Student: My target is the HTH-type transcriptional regulator MgrA from Planctomycetia: MTVDDTISMRLRRAYLTMHRAAQAHFAEFGVTVDQYVLLSVLADAEGIIQTELSERMSSDANTIGAMLRLLEQKQLVRREASETDRRAQRVYLTTIGKRLQKKLVRHSSQIHQTLEAALTPRKKQTLMKGLEEITQALQ

The starting binder is a nanobody: QVQLQESGGGLVQPGGSLRLSCAASGSILSFDVLGWYRQAPGKQRELVAAIDSGSGTYYADSVKGRFTISRDNAKNTVYLQMNSLKPEDTAVYYCTALSFAGNIKYWGQGTQVTVSS

Computed backbone of the complex, before any changes:
Amino acid sequence: MTVDDTISMRLRRAYLTMHRAAQAHFAEFGVTVDQYVLLSVLADAEGIIQTELSERMSSDANTIGAMLRLLEQKQLVRREASETDRRAQRVYLTTIGKRLQKKLVRHSSQIHQTLEAALTPRKKQTLMKGLEEITQALQ
Amino acid sequence: QVQLQESGGGLVQPGGSLRLSCAASGSILSFDVLGWYRQAPGKQRELVAAIDSGSGTYYADSVKGRFTISRDNAKNTVYLQMNSLKPEDTAVYYCTALSFAGNIKYWGQGTQVTVSS
Repeated sequence: MTVDDTISMRLRRAYLTMHRAAQAHFAEFGVTVDQYVLLSVLADAEGIIQTELSERMSSDANTIGAMLRLLEQKQLVRREASETDRRAQRVYLTTIGKRLQKKLVRHSSQIHQTLEAALTPRKKQTLMKGLEEITQALQ
Repeated sequence: QVQLQESGGGLVQPGGSLRLSCAASGSILSFDVLGWYRQAPGKQRELVAAIDSGSGTYYADSVKGRFTISRDNAKNTVYLQMNSLKPEDTAVYYCTALSFAGNIKYWGQGTQVTVSS
């Protein structure tokens, strides 16, 4: 059995292929897929502390920091010093950021429609079950 | 695994220009953020410039108007055009490629830039 035939490498290939297609799709709106995910987390939790944002995104401070600077330059997010901890920064969507996030949510359904069209309902059901079992086995 | 290799550093007079290149061993289209960091002797590494696949750019205040980051997807290369160089720009410059998917970070080995009379 080669590395390319493993479940883990097949998952990696499928995910990265979907991610690349989504990146091209969101580029028309001037953001990356992961920037869209970050904006969506902020829509749920405005004022989140930057370190908590990193944890929720399962990412590190350097990556989140670079991402936030790019989003600030686009005027989609802003940061404020926390009133309770001057070293902590709270992250908010701007008015432009809120509008864009809502537009991106509607647009993201196209990726899901493509995935739905690629599989019969039976194959989708089997795949979803298998993915859930893999997740539970590794917890 | 992607390897990043910087080139284009060297010794230059104040007011001069350099163009740094960062060649990737694979496609740079798979990364969310491409960037340049620098580290001067005895100082912490700082982000100088970043570019994303959505054409967004970021520049540190100390380099705005003087430095330009760009990418050539066909050549899998990221560039940093550095104009009006100052002695304060003296540092080792590192290319980075970051991806949220899988928490992937790659760093180059660095290239020395020295701005001196």

With each chain numbered sequentially, how does it sit?

Tutor: Mostly against helices. Binder V33, A50 and Y58 gather around target L70, while F100 in CDR3 lies against target M57 and M67. Binder D52 and K105 form salt bridges with target K74 and D60, respectively. Both the structures and the binding changes are computed, not measured.

Student: Will the target be bound less tightly after T57->I?

Tutor: No, about equally tightly, by prediction. Either side chain at this CDR2 position only grazes target L70 and Q73. The baseline, our best design so far, stays.

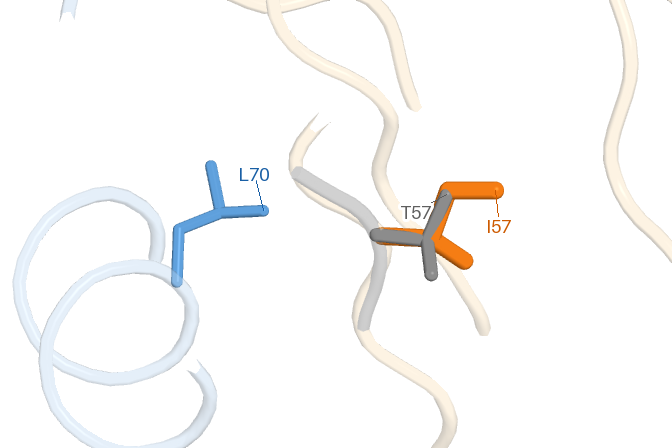
T57->I beside target L70, with the old side chain gray, the new one orange and target residues blue. In every panel, a dashed line is a polar contact in that particular model; the text counts only contacts that most of the models share.

Student: Is G56->Y favourable or unfavourable?

Tutor: Unfavourable, as modelled. This CDR2 glycine skims target L70 and K74, and the tyrosine mutant has no reliable pose. The loop may need glycine's flexibility or small size.

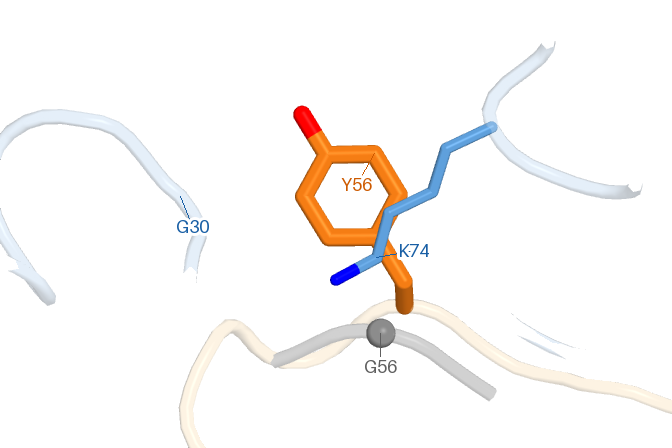
G56->Y with target G30 and K74.

Student: My colleague thinks K105->S binds more poorly than the baseline. Is that true?

Tutor: No, it is predicted to bind more strongly. The CDR3 lysine's salt bridge to target D60 gives way to serine hydrogen bonds with D60 and T63, and binder Y37 gains one to the backbone of target N62. A shorter side chain may let the surfaces settle closer. This becomes the baseline.

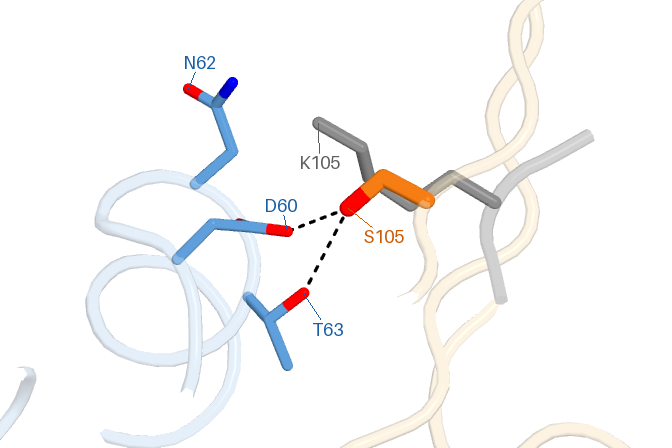
K105->S with target D60, N62 and T63.

Student: How does D32->N + F100->H fare?

Tutor: About equally in the prediction, so neither is kept. In CDR1, asparagine replaces a like-charge pairing with target D34 by a hydrogen bond. Histidine gives up phenylalanine's contacts, including both target methionines, and bonds to target H19 instead. Gain and loss might cancel.

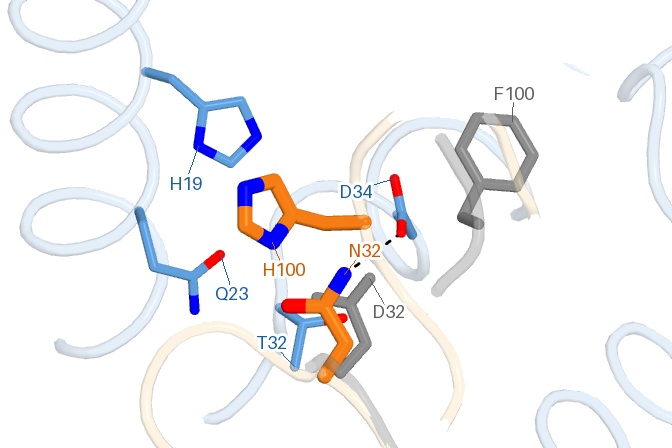
D32->N + F100->H with target H19, Q23, T32 and D34, the old binder laid onto the new pose.

Student: Does V33->I + I104->T loosen binding?

Tutor: No, predicted binding tightens, and both carry forward. Valine in CDR1 meets just target L70, while isoleucine also reaches A66 and M67. Position 104 only brushes target D60 either way. Fuller hydrophobic packing plausibly outweighs the hydrogen bonds lost by binder Y37 and S53, though neither change is tested alone.

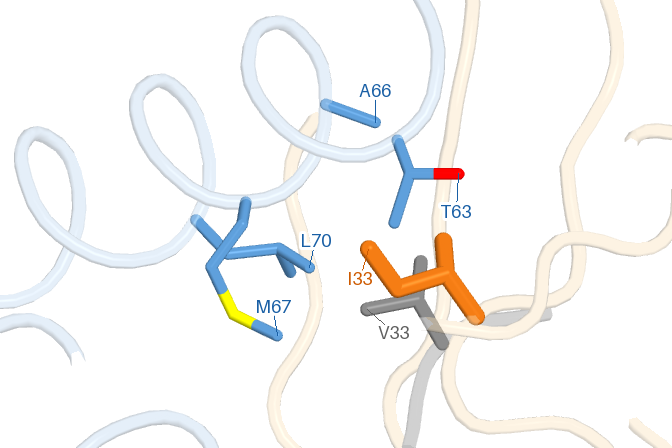
V33->I with target T63, A66, M67 and L70.

Student: Is D32->R + A50->S favourable?

Tutor: Strongly unfavourable in the model, with no dependable pose. Arginine might seem a good partner for target D34, but it is much longer than aspartate, and serine puts a hydroxyl where alanine meets hydrophobic target L70. Either could be responsible.

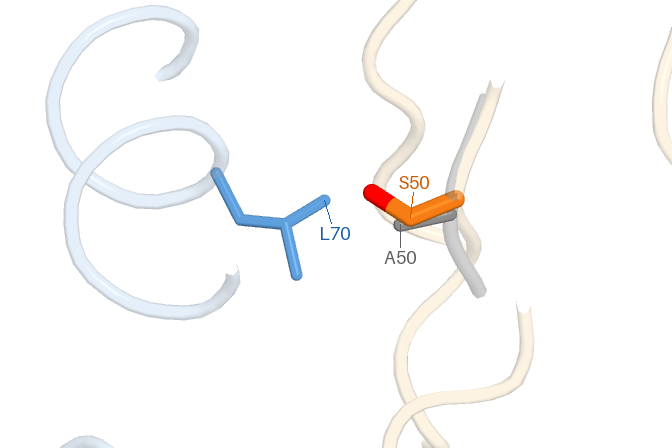
A50->S beside target L70.

Student: Is my colleague right that F100->W + N103->P binds more poorly?

Tutor: Yes, according to the prediction. Tryptophan keeps the target methionines and hydrogen-bonds to D34, but loses T63 and I64. Proline gives up asparagine's contact with target S59 and its hydrogen bond to the D60 backbone. Added bulk or a stiffer CDR3 could be the cause.

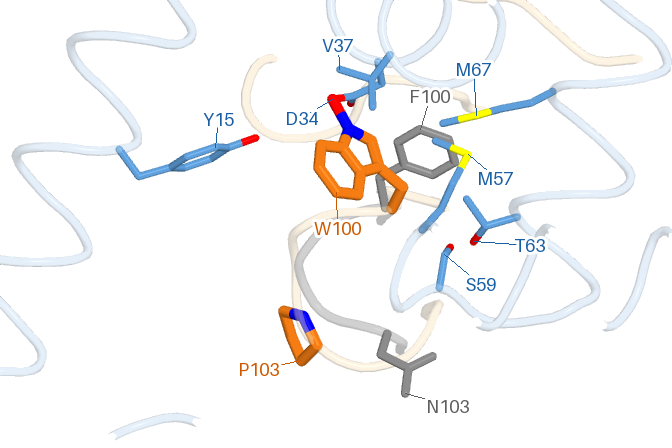
F100->W + N103->P with target Y15, D34, V37, M57, S59, T63 and M67.

Student: How does T104->H compare with the baseline?

Tutor: Its computed binding is about the same, so threonine stays. Threonine hardly reaches target D60 and histidine makes no lasting contact, suggesting a peripheral position.

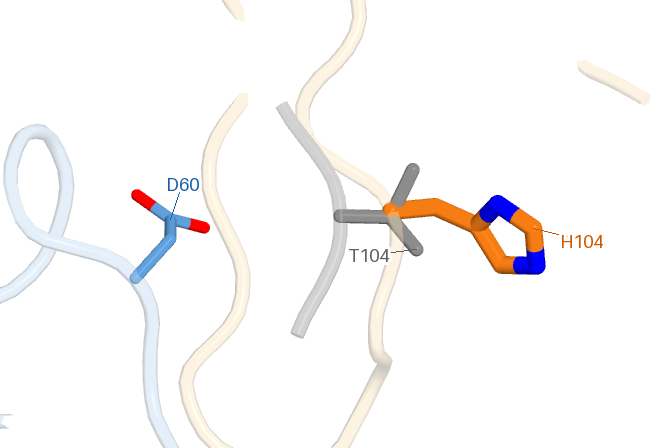
T104->H near target D60.

Student: Will binding be weaker after T57->I + Y58->E?

Tutor: Yes, far weaker by prediction, and no trustworthy pose emerges. The tyrosine in CDR2 rests on target R69 and L70. Since T57->I alone looks neutral on an earlier baseline, glutamate is the likely culprit: its charge could suit R69, but it lacks the ring's broad surface.

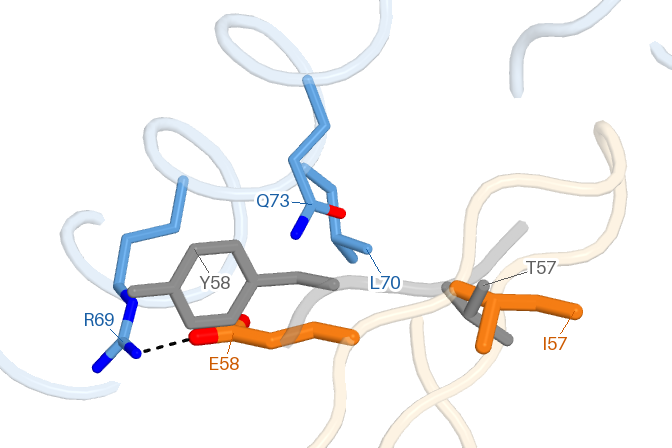
T57->I + Y58->E with target R69, L70 and Q73.

Student: Does D52->Y + S99->Q help or hurt?

Tutor: It is expected to hurt greatly, leaving the pose uncertain. The CDR2 aspartate hydrogen-bonds to target Q35 and pairs with K74, whereas serine in CDR3 only skirts target S59 and T63. I suspect the lost charge, but the pair cannot show that.

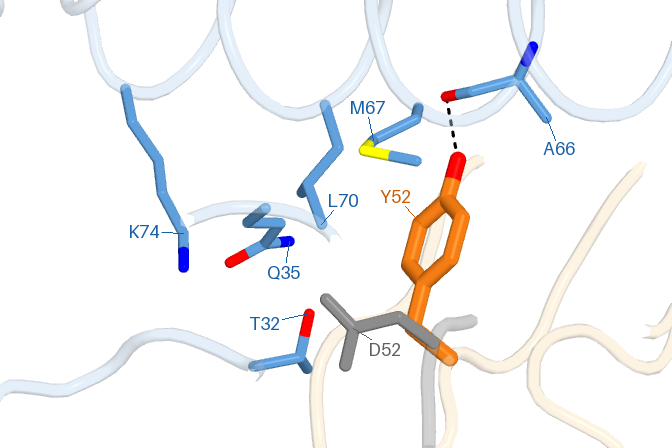
D52->Y with target T32, Q35, A66, M67, L70 and K74.

Student: My colleague expects Y58->R + L98->M to bind more poorly. Do you agree?

Tutor: Yes, predicted binding is far poorer, without a convincing pose. Arginine would trade the ring for a positive charge beside target R69. Methionine replaces a CDR3 leucine lying on target N62 and T63, so the blame may be shared.

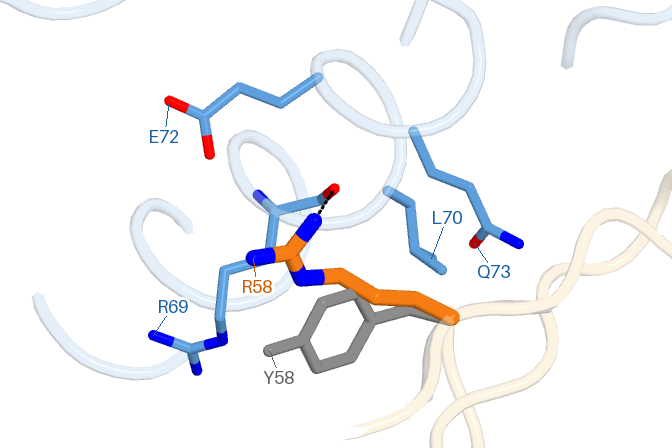
Y58->R with target R69, L70, E72 and Q73.

Student: Briefly, how does L98->A + A101->P fare?

Tutor: Better, as modelled, and it becomes the baseline. Alanine keeps target T63 but releases N62, whose backbone again bonds to binder Y37. Proline packs against target Y15, which the old alanine scarcely reaches. Less crowding or a more ordered CDR3 could explain the gain.

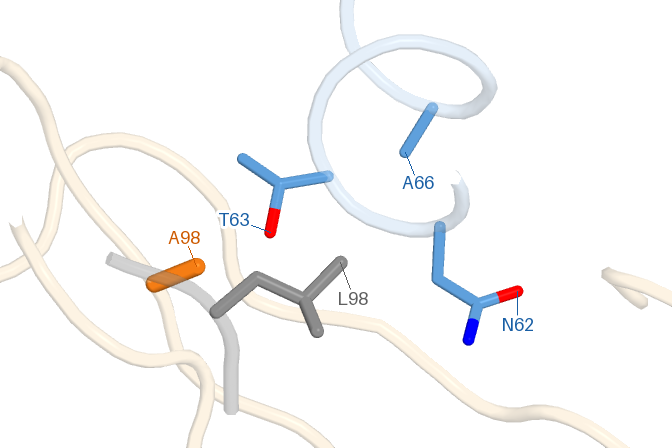
L98->A with target N62, T63 and A66.

Student: Is the target held less tightly after D32->Y?

Tutor: Yes, the model predicts so. Despite the like charge of target D34, aspartate fits against it and hydrogen-bonds to target T32. Tyrosine makes no stable contact, and binder I33 loses target A66. With the asparagine and arginine mutants, this suggests a preference for short polar side chains.

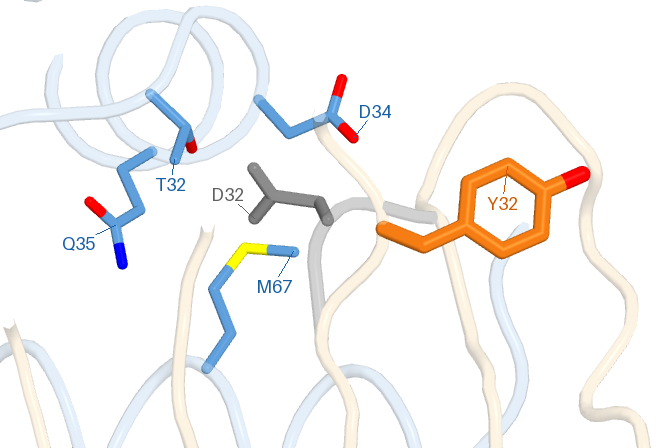
D32->Y with target T32, D34, Q35 and M67.

Student: Is D52->I + G56->E favourable or unfavourable?

Tutor: Very unfavourable in the prediction, with no credible pose. Isoleucine cannot make aspartate's bonds to target Q35 and K74, and a glutamate nearby apparently does not compensate. Losing the glycine may also cost something.

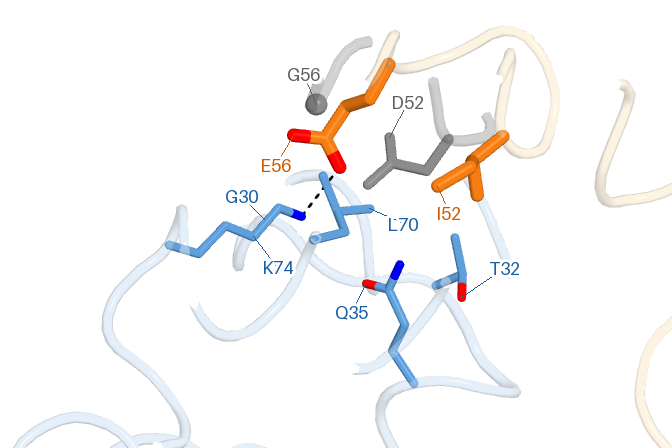
D52->I + G56->E with target G30, T32, Q35, L70 and K74.

Student: My colleague says F100->G binds more poorly. Is that so?

Tutor: No, predicted binding is stronger, and glycine is kept. Phenylalanine touches target D34, L38, M57, T63, I64 and M67, while glycine holds no steady contact. However, binder D32 and S53 gain hydrogen bonds to target Q23, and P101 packs on target L16. Perhaps removing the ring lets the loops resettle, which fits histidine and tryptophan bringing no gain in their pairs.

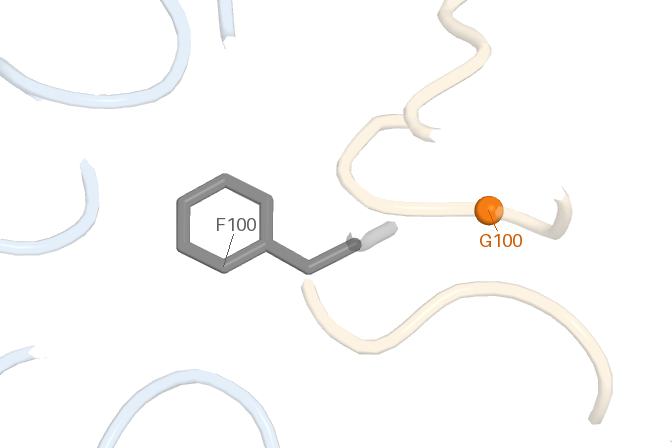
F100->G, with the old binder laid onto the new pose and no target residue close enough to draw.

Student: How does D52->L fare?

Tutor: Far worse in the model, with no well-defined pose. Leucine is near aspartate's size but cannot bond to target Q35 or K74. As a lone change, it shows the position's importance, probably through those polar contacts.

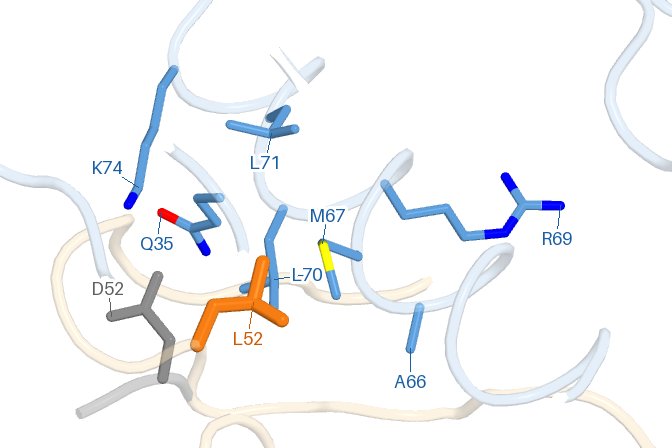
D52->L laid onto the baseline's pose, with target Q35, A66, M67, R69, L70, L71 and K74.

Student: Which design is best overall?

Tutor: The one carrying V33->I + L98->A + F100->G + A101->P + I104->T + K105->S: QVQLQESGGGLVQPGGSLRLSCAASGSILSFDILGWYRQAPGKQRELVAAIDSGSGTYYADSVKGRFTISRDNAKNTVYLQMNSLKPEDTAVYYCTAASGPGNTSYWGQGTQVTVSS

It is predicted to bind far better than the start, though its modelled interface is only moderately confident.

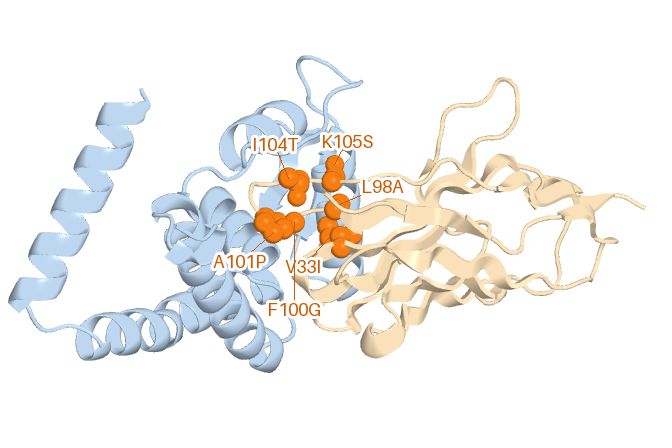
The final complex, with the target pale blue, the binder pale orange and side chains that differ from the start as orange spheres.

Student: What does this target want from a binder?

Tutor: The predictions favour a hydrophobic patch with polar anchors around it. Binder I33, A50 and the ring of Y58 cover target L70, with I33 extending to A66 and M67. Binder position 52 wants aspartate for target Q35 and K74, and position 32 a short polar side chain near target Q23 and T32. In CDR3, the predictions favour compact residues: serine at 105 for target D60, glycine at 100, and alanine at 98 together with proline at 101. Positions 57 and 104 look tolerant.

They argue against hydrophobic replacements at 52, bulk at 32 or 56 and, from paired changes only, charge at 58. Nor is a side chain with many contacts necessarily worth keeping, as binder F100 shows.